# Editing a nanobody against a Clostridiaceae phage tail assembly chaperone

## Sequences and site

Target, the phage tail assembly chaperone protein (E, or 41 or 14), possibly a single domain of it: MARKISVKPVERIELEFADGTKKDILFSAASVATLDEEFDGALKVVSKIQTQPYETGAKIIYAGMKVCDDSITLDEVKALTVEMPFDIIMELIEEFTNNLSKTMNKKDIGAFKKDFIKEILQNMK

Starting binder, a 113-residue nanobody: DVQLQASGGGSVQAGGSLRLSCVASQNPRSFKSMGWYRQVPGSQRERVALIALAFTDYAGSVEGRFTISRDNAKNSIYLQMNNLKPEDSAVYYCRAHRDRDYWGQGTQVTVSS

The two are predicted to dock like this:
Amino acid sequence: MARKISVKPVERIELEFADGTKKDILFSAASVATLDEEFDGALKVVSKIQTQPYETGAKIIYAGMKVCDDSITLDEVKALTVEMPFDIIMELIEEFTNNLSKTMNKKDIGAFKKDFIKEILQNMK
Amino acid sequence: DVQLQASGGGSVQAGGSLRLSCVASQNPRSFKSMGWYRQVPGSQRERVALIALAFTDYAGSVEGRFTISRDNAKNSIYLQMNNLKPEDSAVYYCRAHRDRDYWGQGTQVTVSS
Repeated sequence: MARKISVKPVERIELEFADGTKKDILFSAASVATLDEEFDGALKVVSKIQTQPYETGAKIIYAGMKVCDDSITLDEVKALTVEMPFDIIMELIEEFTNNLSKTMNKKDIGAFKKDFIKEILQNMK
Repeated sequence: DVQLQASGGGSVQAGGSLRLSCVASQNPRSFKSMGWYRQVPGSQRERVALIALAFTDYAGSVEGRFTISRDNAKNSIYLQMNNLKPEDSAVYYCRAHRDRDYWGQGTQVTVSS
């Protein structure tokens, strides 16, 4: 006896750079696994956005690009993101965080949101 | 520099709805957070709603009744206020934060019993 489960694929994001270079990004369970395996974890990486937005962005973009191209390195992605507009980096981070509830349990996401909002409020004196 | 213009206030009966708008002079994604605050005379300005990345947060007194949203194509954030109560009467301010706070001019909301 087999259960039928329908799989909806996650939508790709294509970045196009001024020199014509194109890179694909996929924010999926595999990109979360990359952050868990190669860094301190997906939620820990995102937690640093308020103080280290460019480094946070580079790690998240790397995790998404690695799903589409396993040969890419963090240093290559850092070089790409140095010249990226800040609002584009923030857009990609937002896309990643939109997908966290689809790849992580609700308790962990809820705890992260609580701490993230607390940090924002503490910076507002 | 950064300019924020809030609008959409007015007078409404209790149980009614209003939608506030705040137009920014820059893409809202260029800010670390944006939000709505309110103030009644003689009191300190209080946070009503906050949006940052994909996350939103609300004051307990408005949770379930108010919704903050963002439309980056229009450089705008909104506050949908439903089931309004007389205690929601205040001047509402739009706020954006990047390396400092930027504030819009207030818009008056008055809720009658």

The site was helical, with an acidic stretch (target Asp87, Glu91 and Glu94) facing the binder's CDR1 loop and a hydrophobic surface (target Ile93, Phe112, Phe116, Ile117 and Ile120) facing CDR2. Numbering is sequential along each chain and follows no antibody scheme.

All structures and binding outcomes came from prediction, and none was measured. Each mutant was built on and compared with the best design so far, called the baseline.

## Asparagine 27 to glutamine, arginine 29 to glutamate

The predicted effect of this pair on binding was strongly unfavorable. In the baseline, Asn27 hydrogen-bonded to target Asp87, while Arg29 lay against target Glu91 and formed a salt bridge with Glu94. The mutant could not be placed reliably and was dropped. A new negative charge may have been repelled by the acidic stretch, although neither edit was tested alone.

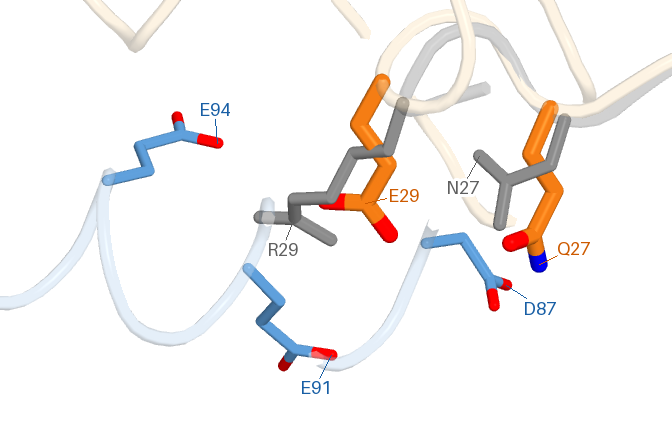
Arginine 29 to glutamate and asparagine 27 to glutamine, overlaid on the baseline pose near target Asp87, Glu91 and Glu94, with old side chains gray, new ones orange and target residues blue. In every panel, a dashed line is a polar contact in that particular model; only those that persist from model to model count as bonds in the text.

## Serine 30 to leucine, serine 33 to glutamine, aspartate 57 to glutamate

For these edits, the computed binding verdict was unfavorable. Ser30 had grazed target Phe86 and Asp87, Ser33 had grazed target Ile120, and Asp57 had rested on target Ile117. All three side chains grew, but with no dependable pose the contacts offered no explanation. The baseline stood.

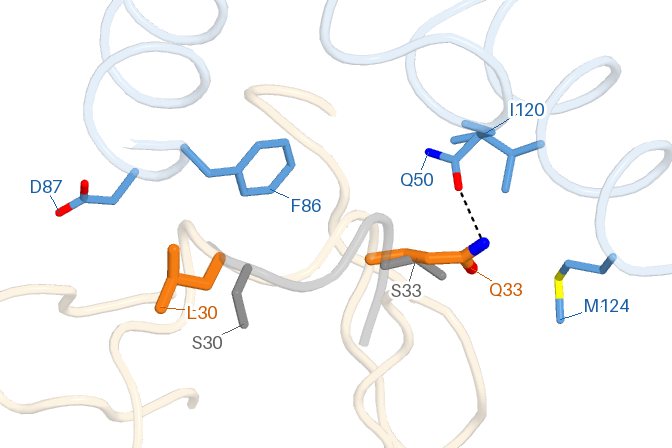
Serine 30 to leucine and serine 33 to glutamine, with target Phe86, Asp87 and Ile120.

## Leucine 50 to lysine, phenylalanine 55 to glutamate

According to the model, this pair likely diminished binding greatly. Binder Leu50 had covered target Ile117 and Ile120, and Phe55 had covered target Phe112, Lys113 and Phe116. The mutant gave no trustworthy complex and was discarded. Burying charged groups against this largely nonpolar surface was probably too costly.

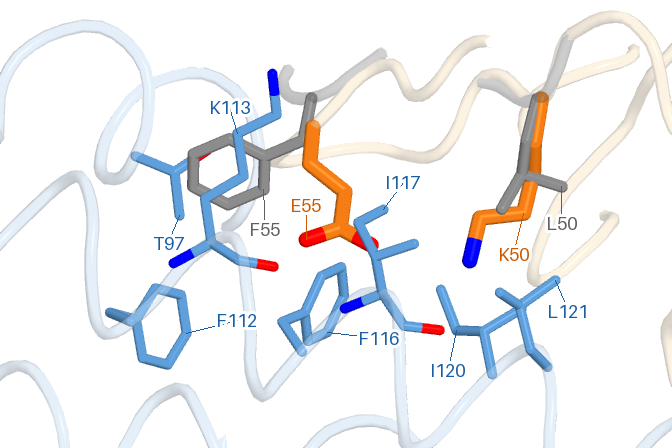
Phenylalanine 55 to glutamate and leucine 50 to lysine, overlaid on the baseline pose near target Phe112, Phe116, Ile117 and Ile120.

## Histidine 97 to glutamine

This edit had essentially no predicted effect on binding. His97, in the binder's CDR3, had only brushed target Asn123. Glutamine hydrogen-bonded to that residue's backbone and packed against target Met124, but the extra contacts brought no evident benefit, and the edit was not kept.

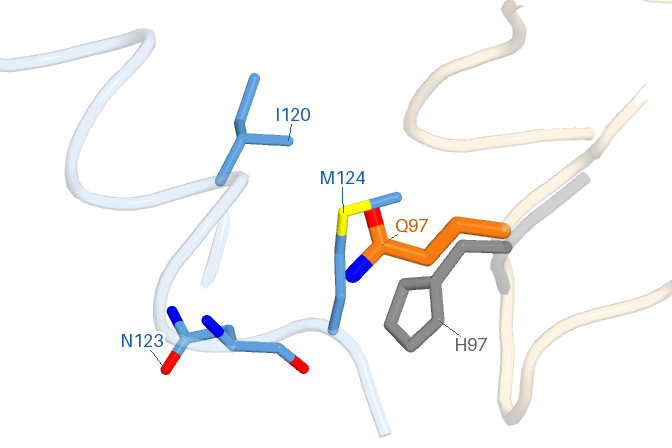
Histidine 97 to glutamine, with target Ile120, Asn123 and Met124.

## Serine 30 to leucine

For this edit alone, the computed verdict was neutral. Leucine turned marginal contact with target Phe86 and Asp87 into packing, and binder Arg29 reached target Met90. The baseline was unchanged. The earlier triple mutant's loss therefore probably involved its edits at 33 or 57.

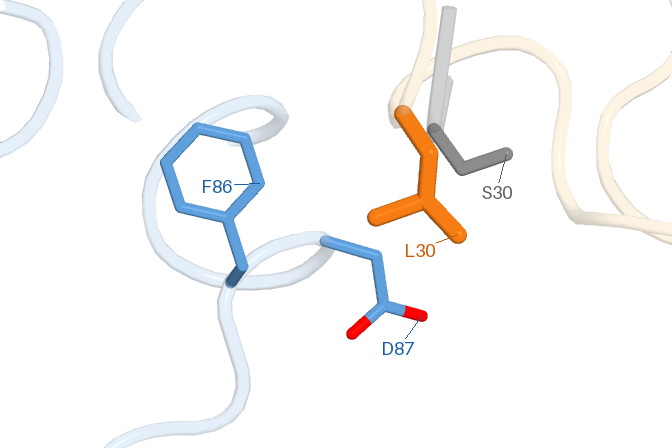
Serine 30 to leucine, with target Phe86 and Asp87.

## Alanine 52 to glycine

The model indicated that this edit likely weakened binding severely. The Ala52 methyl group had sat against target Phe116, and without it the binder had no reliable placement. Glycine may have both removed a hydrophobic contact and loosened the CDR2 backbone. Alanine was retained.

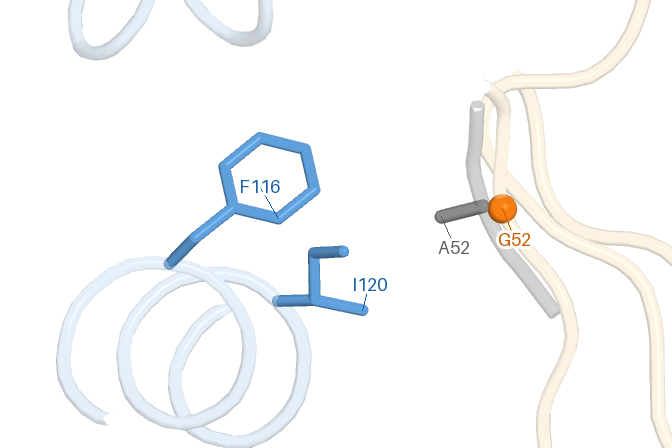
Alanine 52 to glycine, overlaid on the baseline pose near target Phe116 and Ile120.

## Lysine 32 to tyrosine, histidine 97 to glutamine

The predicted effect of this pair was strongly favorable, and the mutant became the baseline. Lys32 had engaged only target Gln50, through packing and a hydrogen bond to its backbone. Tyr32 spread across target Ile49, Gln50, Phe86 and Met90, while binder Gln97 now hydrogen-bonded to Gln50. CDR2 also gained contacts with target Thr97 and Ile109.

Because Gln97 alone had been neutral, the gain probably came from the aromatic ring covering a mostly hydrophobic patch, perhaps helped by glutamine's new bond.

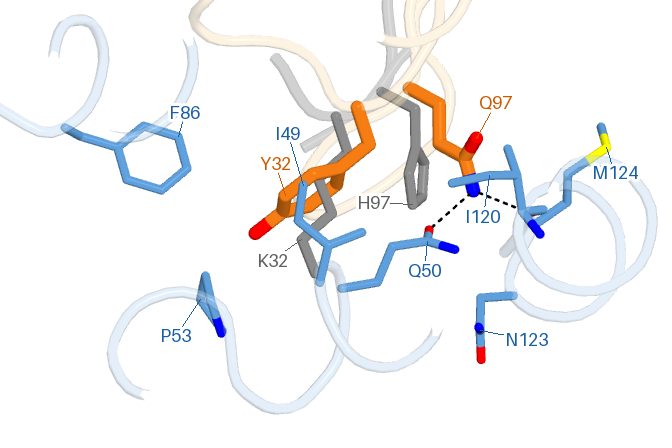
Lysine 32 to tyrosine and histidine 97 to glutamine, with target Ile49, Gln50, Pro53 and Phe86.

## Arginine 29 to threonine

Here the computed binding verdict was neutral, and arginine stayed. Arg29 had formed salt bridges with target Glu91 and Glu94. Threonine instead hydrogen-bonded to the backbone of target Asp87 and lay against Met90 and Glu91, suggesting that other contacts could replace the charge pairing.

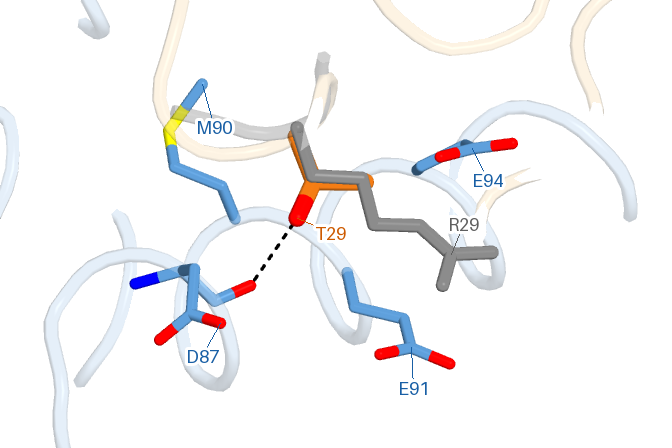
Arginine 29 to threonine, with target Asp87, Met90, Glu91 and Glu94.

## Tyrosine 32 to lysine, serine 33 to proline, arginine 95 to lysine

In the model, these edits likely diminished binding greatly, and none was kept. Lys32 merely grazed target Gln50, giving up the ring's broad contact, and binder Gln97 lost its hydrogen bond. Pro33 gained packing against target Ile120 and Met124, and Lys95 preserved arginine's contact with Met124. Losing tyrosine was a plausible cause, although proline could also have strained the loop.

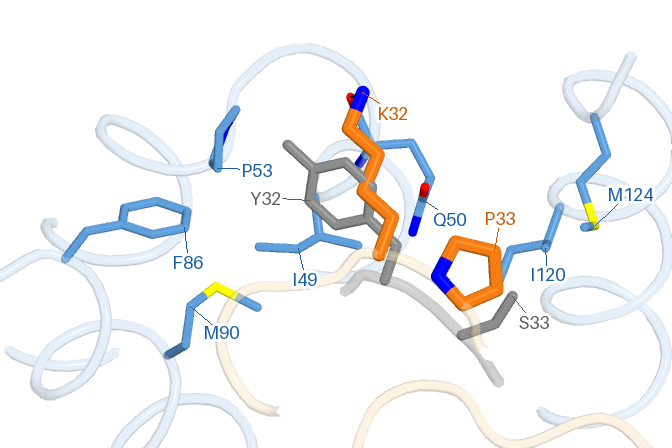
Tyrosine 32 to lysine and serine 33 to proline, with target Ile49, Gln50, Phe86 and Ile120.

## Arginine 100 to histidine

The predicted effect of this edit was negligible. Neither side chain at this CDR3 position made lasting contact with the target, so there was presumably little to gain or lose. The baseline stood.

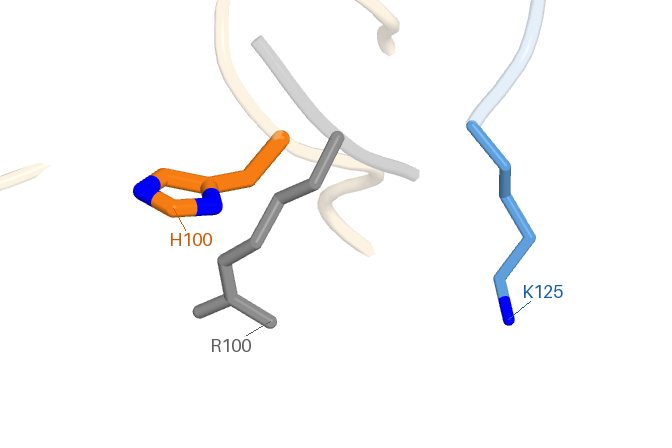
Arginine 100 to histidine, with target Lys125.

## Serine 30 to leucine, revisited

On this baseline, the computed verdict for the edit was favorable, and it was carried forward. Serine had only skimmed target Phe86, whereas leucine packed against both Phe86 and Asp87. Binder Arg29 also gained contact with Asp87. The same edit had been neutral before Tyr32 and Gln97 were installed, so Leu30 and Tyr32 may have cooperated in covering target Phe86.

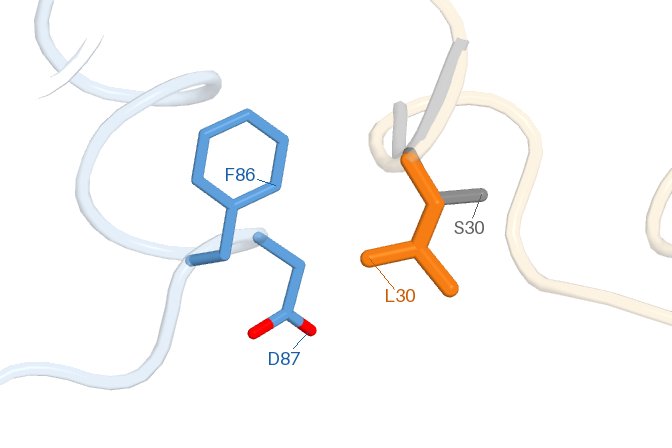
Serine 30 to leucine, with target Phe86 and Asp87.

## Arginine 29 to tyrosine, leucine 53 to tryptophan, threonine 56 to tryptophan

According to the model, this set likely reduced binding sharply, and it was dropped. Tyr29 traded the salt bridge with target Glu94 for a hydrogen bond, and Trp53 added target Val46 and Met90 to leucine's contacts. However, Trp56 lost threonine's backbone hydrogen bond to target Lys113. Binder Tyr32 also left target Ile49 and Phe86, and binder Leu30 left target Asp87. The combined bulk may have disturbed the existing fit.

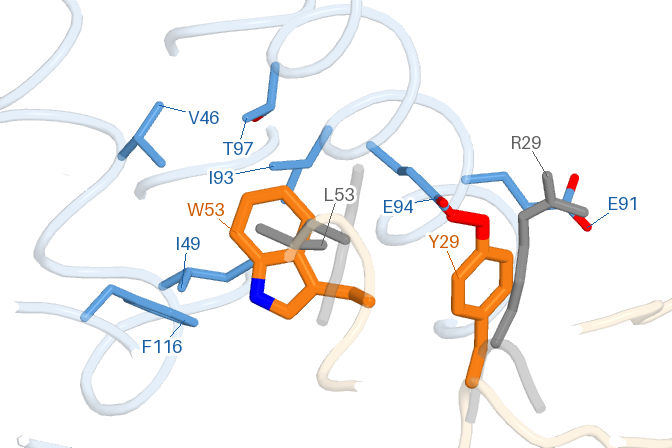
Leucine 53 to tryptophan and arginine 29 to tyrosine, with target Val46, Ile49, Glu94 and Phe116.

## Alanine 54 to serine

This edit had no appreciable predicted effect and was set aside. Ala54 already lay against target Thr97 and Asn98, with a backbone hydrogen bond to Thr97. Serine kept both partners and added a bond to the Asn98 backbone, which perhaps only repaid the cost of stripping water from its hydroxyl.

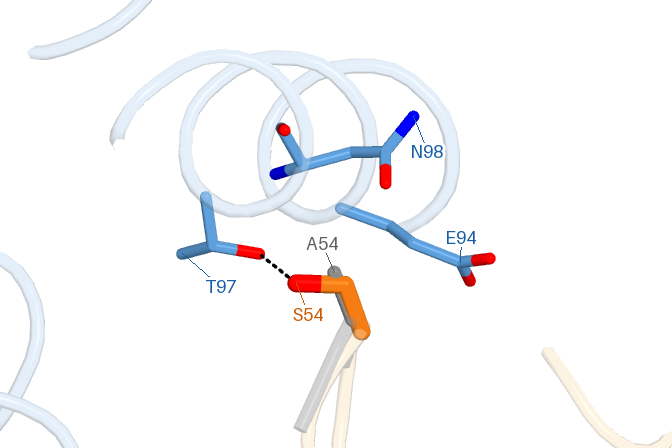
Alanine 54 to serine, with target Glu94, Thr97 and Asn98.

## Leucine 30 to tyrosine

For this edit, the computed verdict was unfavorable, and leucine stayed. Packing against target Phe86 and Asp87 shrank to a glancing contact with Phe86. Binder Arg29 lost target Asp87, although binder Arg98 reached Phe86. The larger, rigid ring apparently could not settle where leucine had.

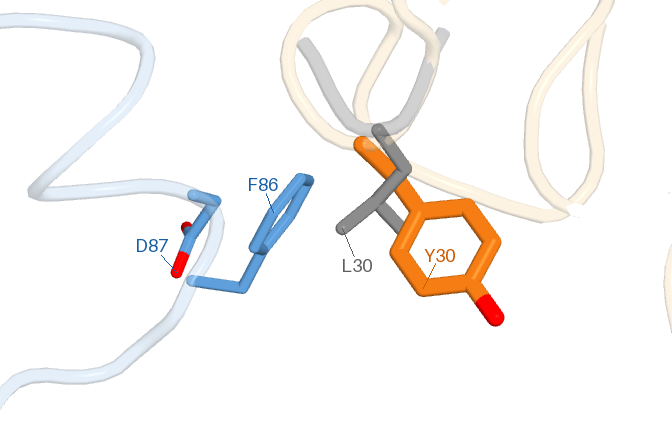
Leucine 30 to tyrosine, with target Phe86 and Asp87.

## Alanine 52 to valine, alanine 54 to serine

The model suggested that this pair likely left binding unchanged, and it was not adopted. Val52 kept target Phe116 and added Ile120, while Ser54 bonded as before. Possibly offsetting this, binder Leu50 lost target Ile117 and binder Leu53 lost target Thr97. Position 52 thus seemed to tolerate a slightly larger side chain better than having none.

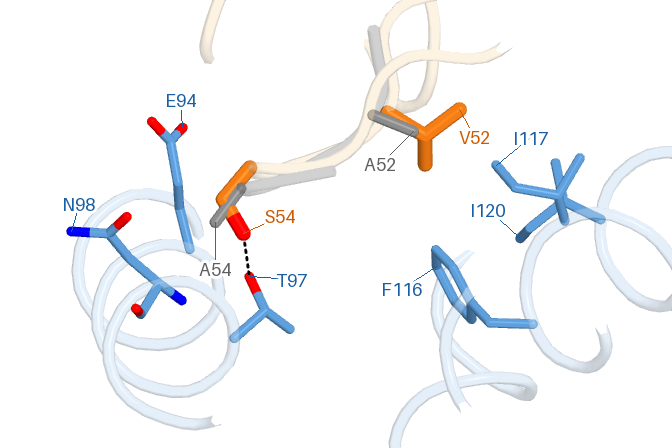
Alanine 54 to serine and alanine 52 to valine, with target Thr97, Asn98, Phe116 and Ile120.

## Arginine 29 to alanine

The predicted effect of this edit was essentially nil, and the baseline stood. Alanine kept contact with target Glu91 but lost Asp87 and the Glu94 salt bridge, and some hydrophobic packing disappeared elsewhere. New hydrogen bonds, from binder Asn27 to target Glu91 and from binder Asn72 to target Glu94, may have compensated.

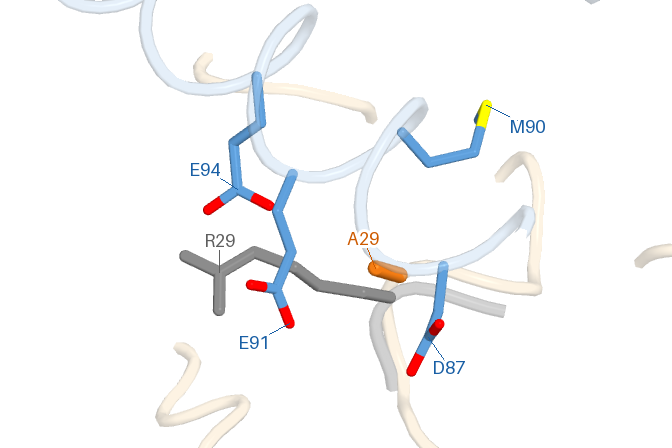
Arginine 29 to alanine, with target Asp87, Met90, Glu91 and Glu94.

## Arginine 29 to tyrosine, serine 33 to threonine, alanine 54 to serine

For this combination, the computed verdict was favorable, and all three edits entered the baseline. Tyr29 lay along target Asp87, Met90, Glu91 and Glu94, replacing the Glu94 salt bridge with a hydrogen bond. Thr33 lightly touched target Gln50, Ile120 and Met124, and Ser54 bonded to target Thr97 and Asn98. Binder Leu50, Leu53 and Arg95 shed some packing.

Ser54 alone had been neutral, and Tyr29 had appeared in a much poorer mutant alongside tryptophans. Its broad contact plausibly helped here, but no mutant separated its contribution from that of Thr33.

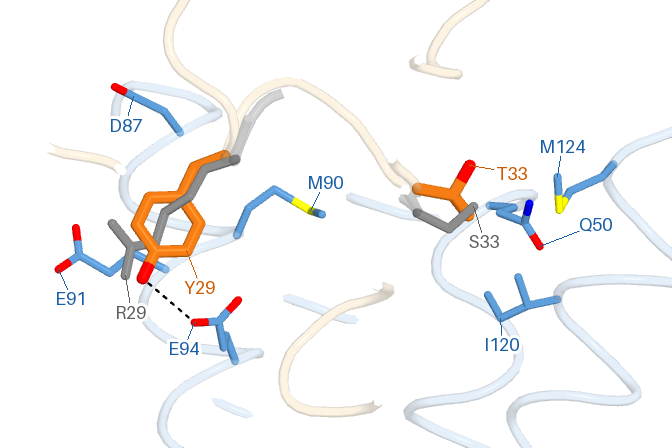
Arginine 29 to tyrosine and serine 33 to threonine, with target Gln50, Met90, Glu94 and Ile120.

## Leucine 30 to tryptophan, serine 54 to arginine

In the model, this pair likely diminished binding greatly, and it was discarded. Trp30 only brushed target Phe86, as tyrosine had there. Arg54 rested against target Glu94 and Asn98 without serine's hydrogen bonds, and binder Asn27 and Gln97 lost their bonds too. Either replacement may have been too large for its position.

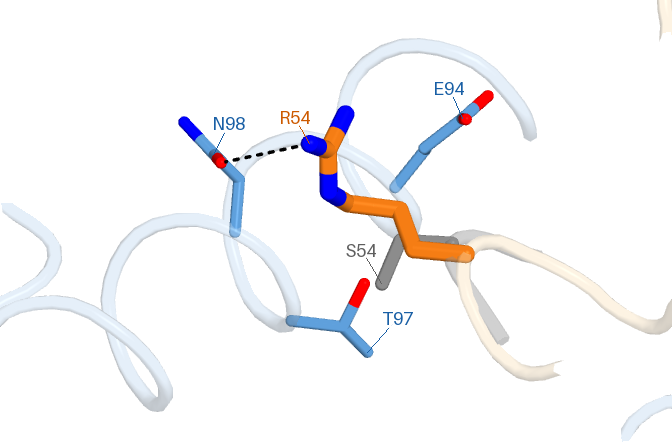
Serine 54 to arginine, with target Glu94, Thr97 and Asn98.

## Final design and target preferences

The best design overall: DVQLQASGGGSVQAGGSLRLSCVASQNPYLFYTMGWYRQVPGSQRERVALIALSFTDYAGSVEGRFTISRDNAKNSIYLQMNNLKPEDSAVYYCRAQRDRDYWGQGTQVTVSS

It differed from the start at Tyr29, Leu30, Tyr32, Thr33, Ser54 and Gln97. Its predicted binding was far better, and its interface was modelled with confidence.

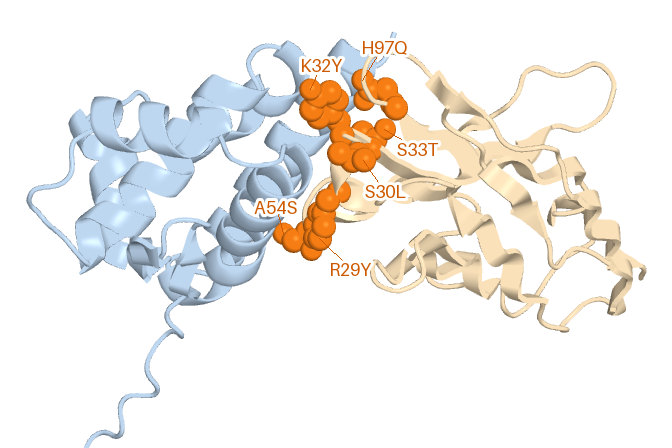
The final complex, with the target pale blue, the binder pale orange and side chains that differ from the start as orange spheres.

The predictions favored an interface carried by CDR1 and CDR2. In CDR1, they preferred tyrosine at 32 over target Ile49, Phe86 and Met90, accompanied by leucine at 30. Position 29 needed no positive charge despite its acidic surroundings: threonine and alanine were tolerated, and tyrosine belonged to the best combination.

In CDR2, they favored nonpolar side chains around target Phe116: a small one at 52, leucine at 53 and phenylalanine at 55. Alanine or serine suited position 54. Binder Asn27, Thr56 and Gln97 supplied hydrogen bonds to target Asp87, Lys113 and Gln50, respectively, and framework Arg70 paired with target Glu94.

The predictions argued against glycine at binder position 52 and large aromatic rings at 30. On the weaker evidence of combined edits, they also disfavored glutamate at 29, charges at 50 and 55, tryptophans at 53 and 56, and arginine at 54.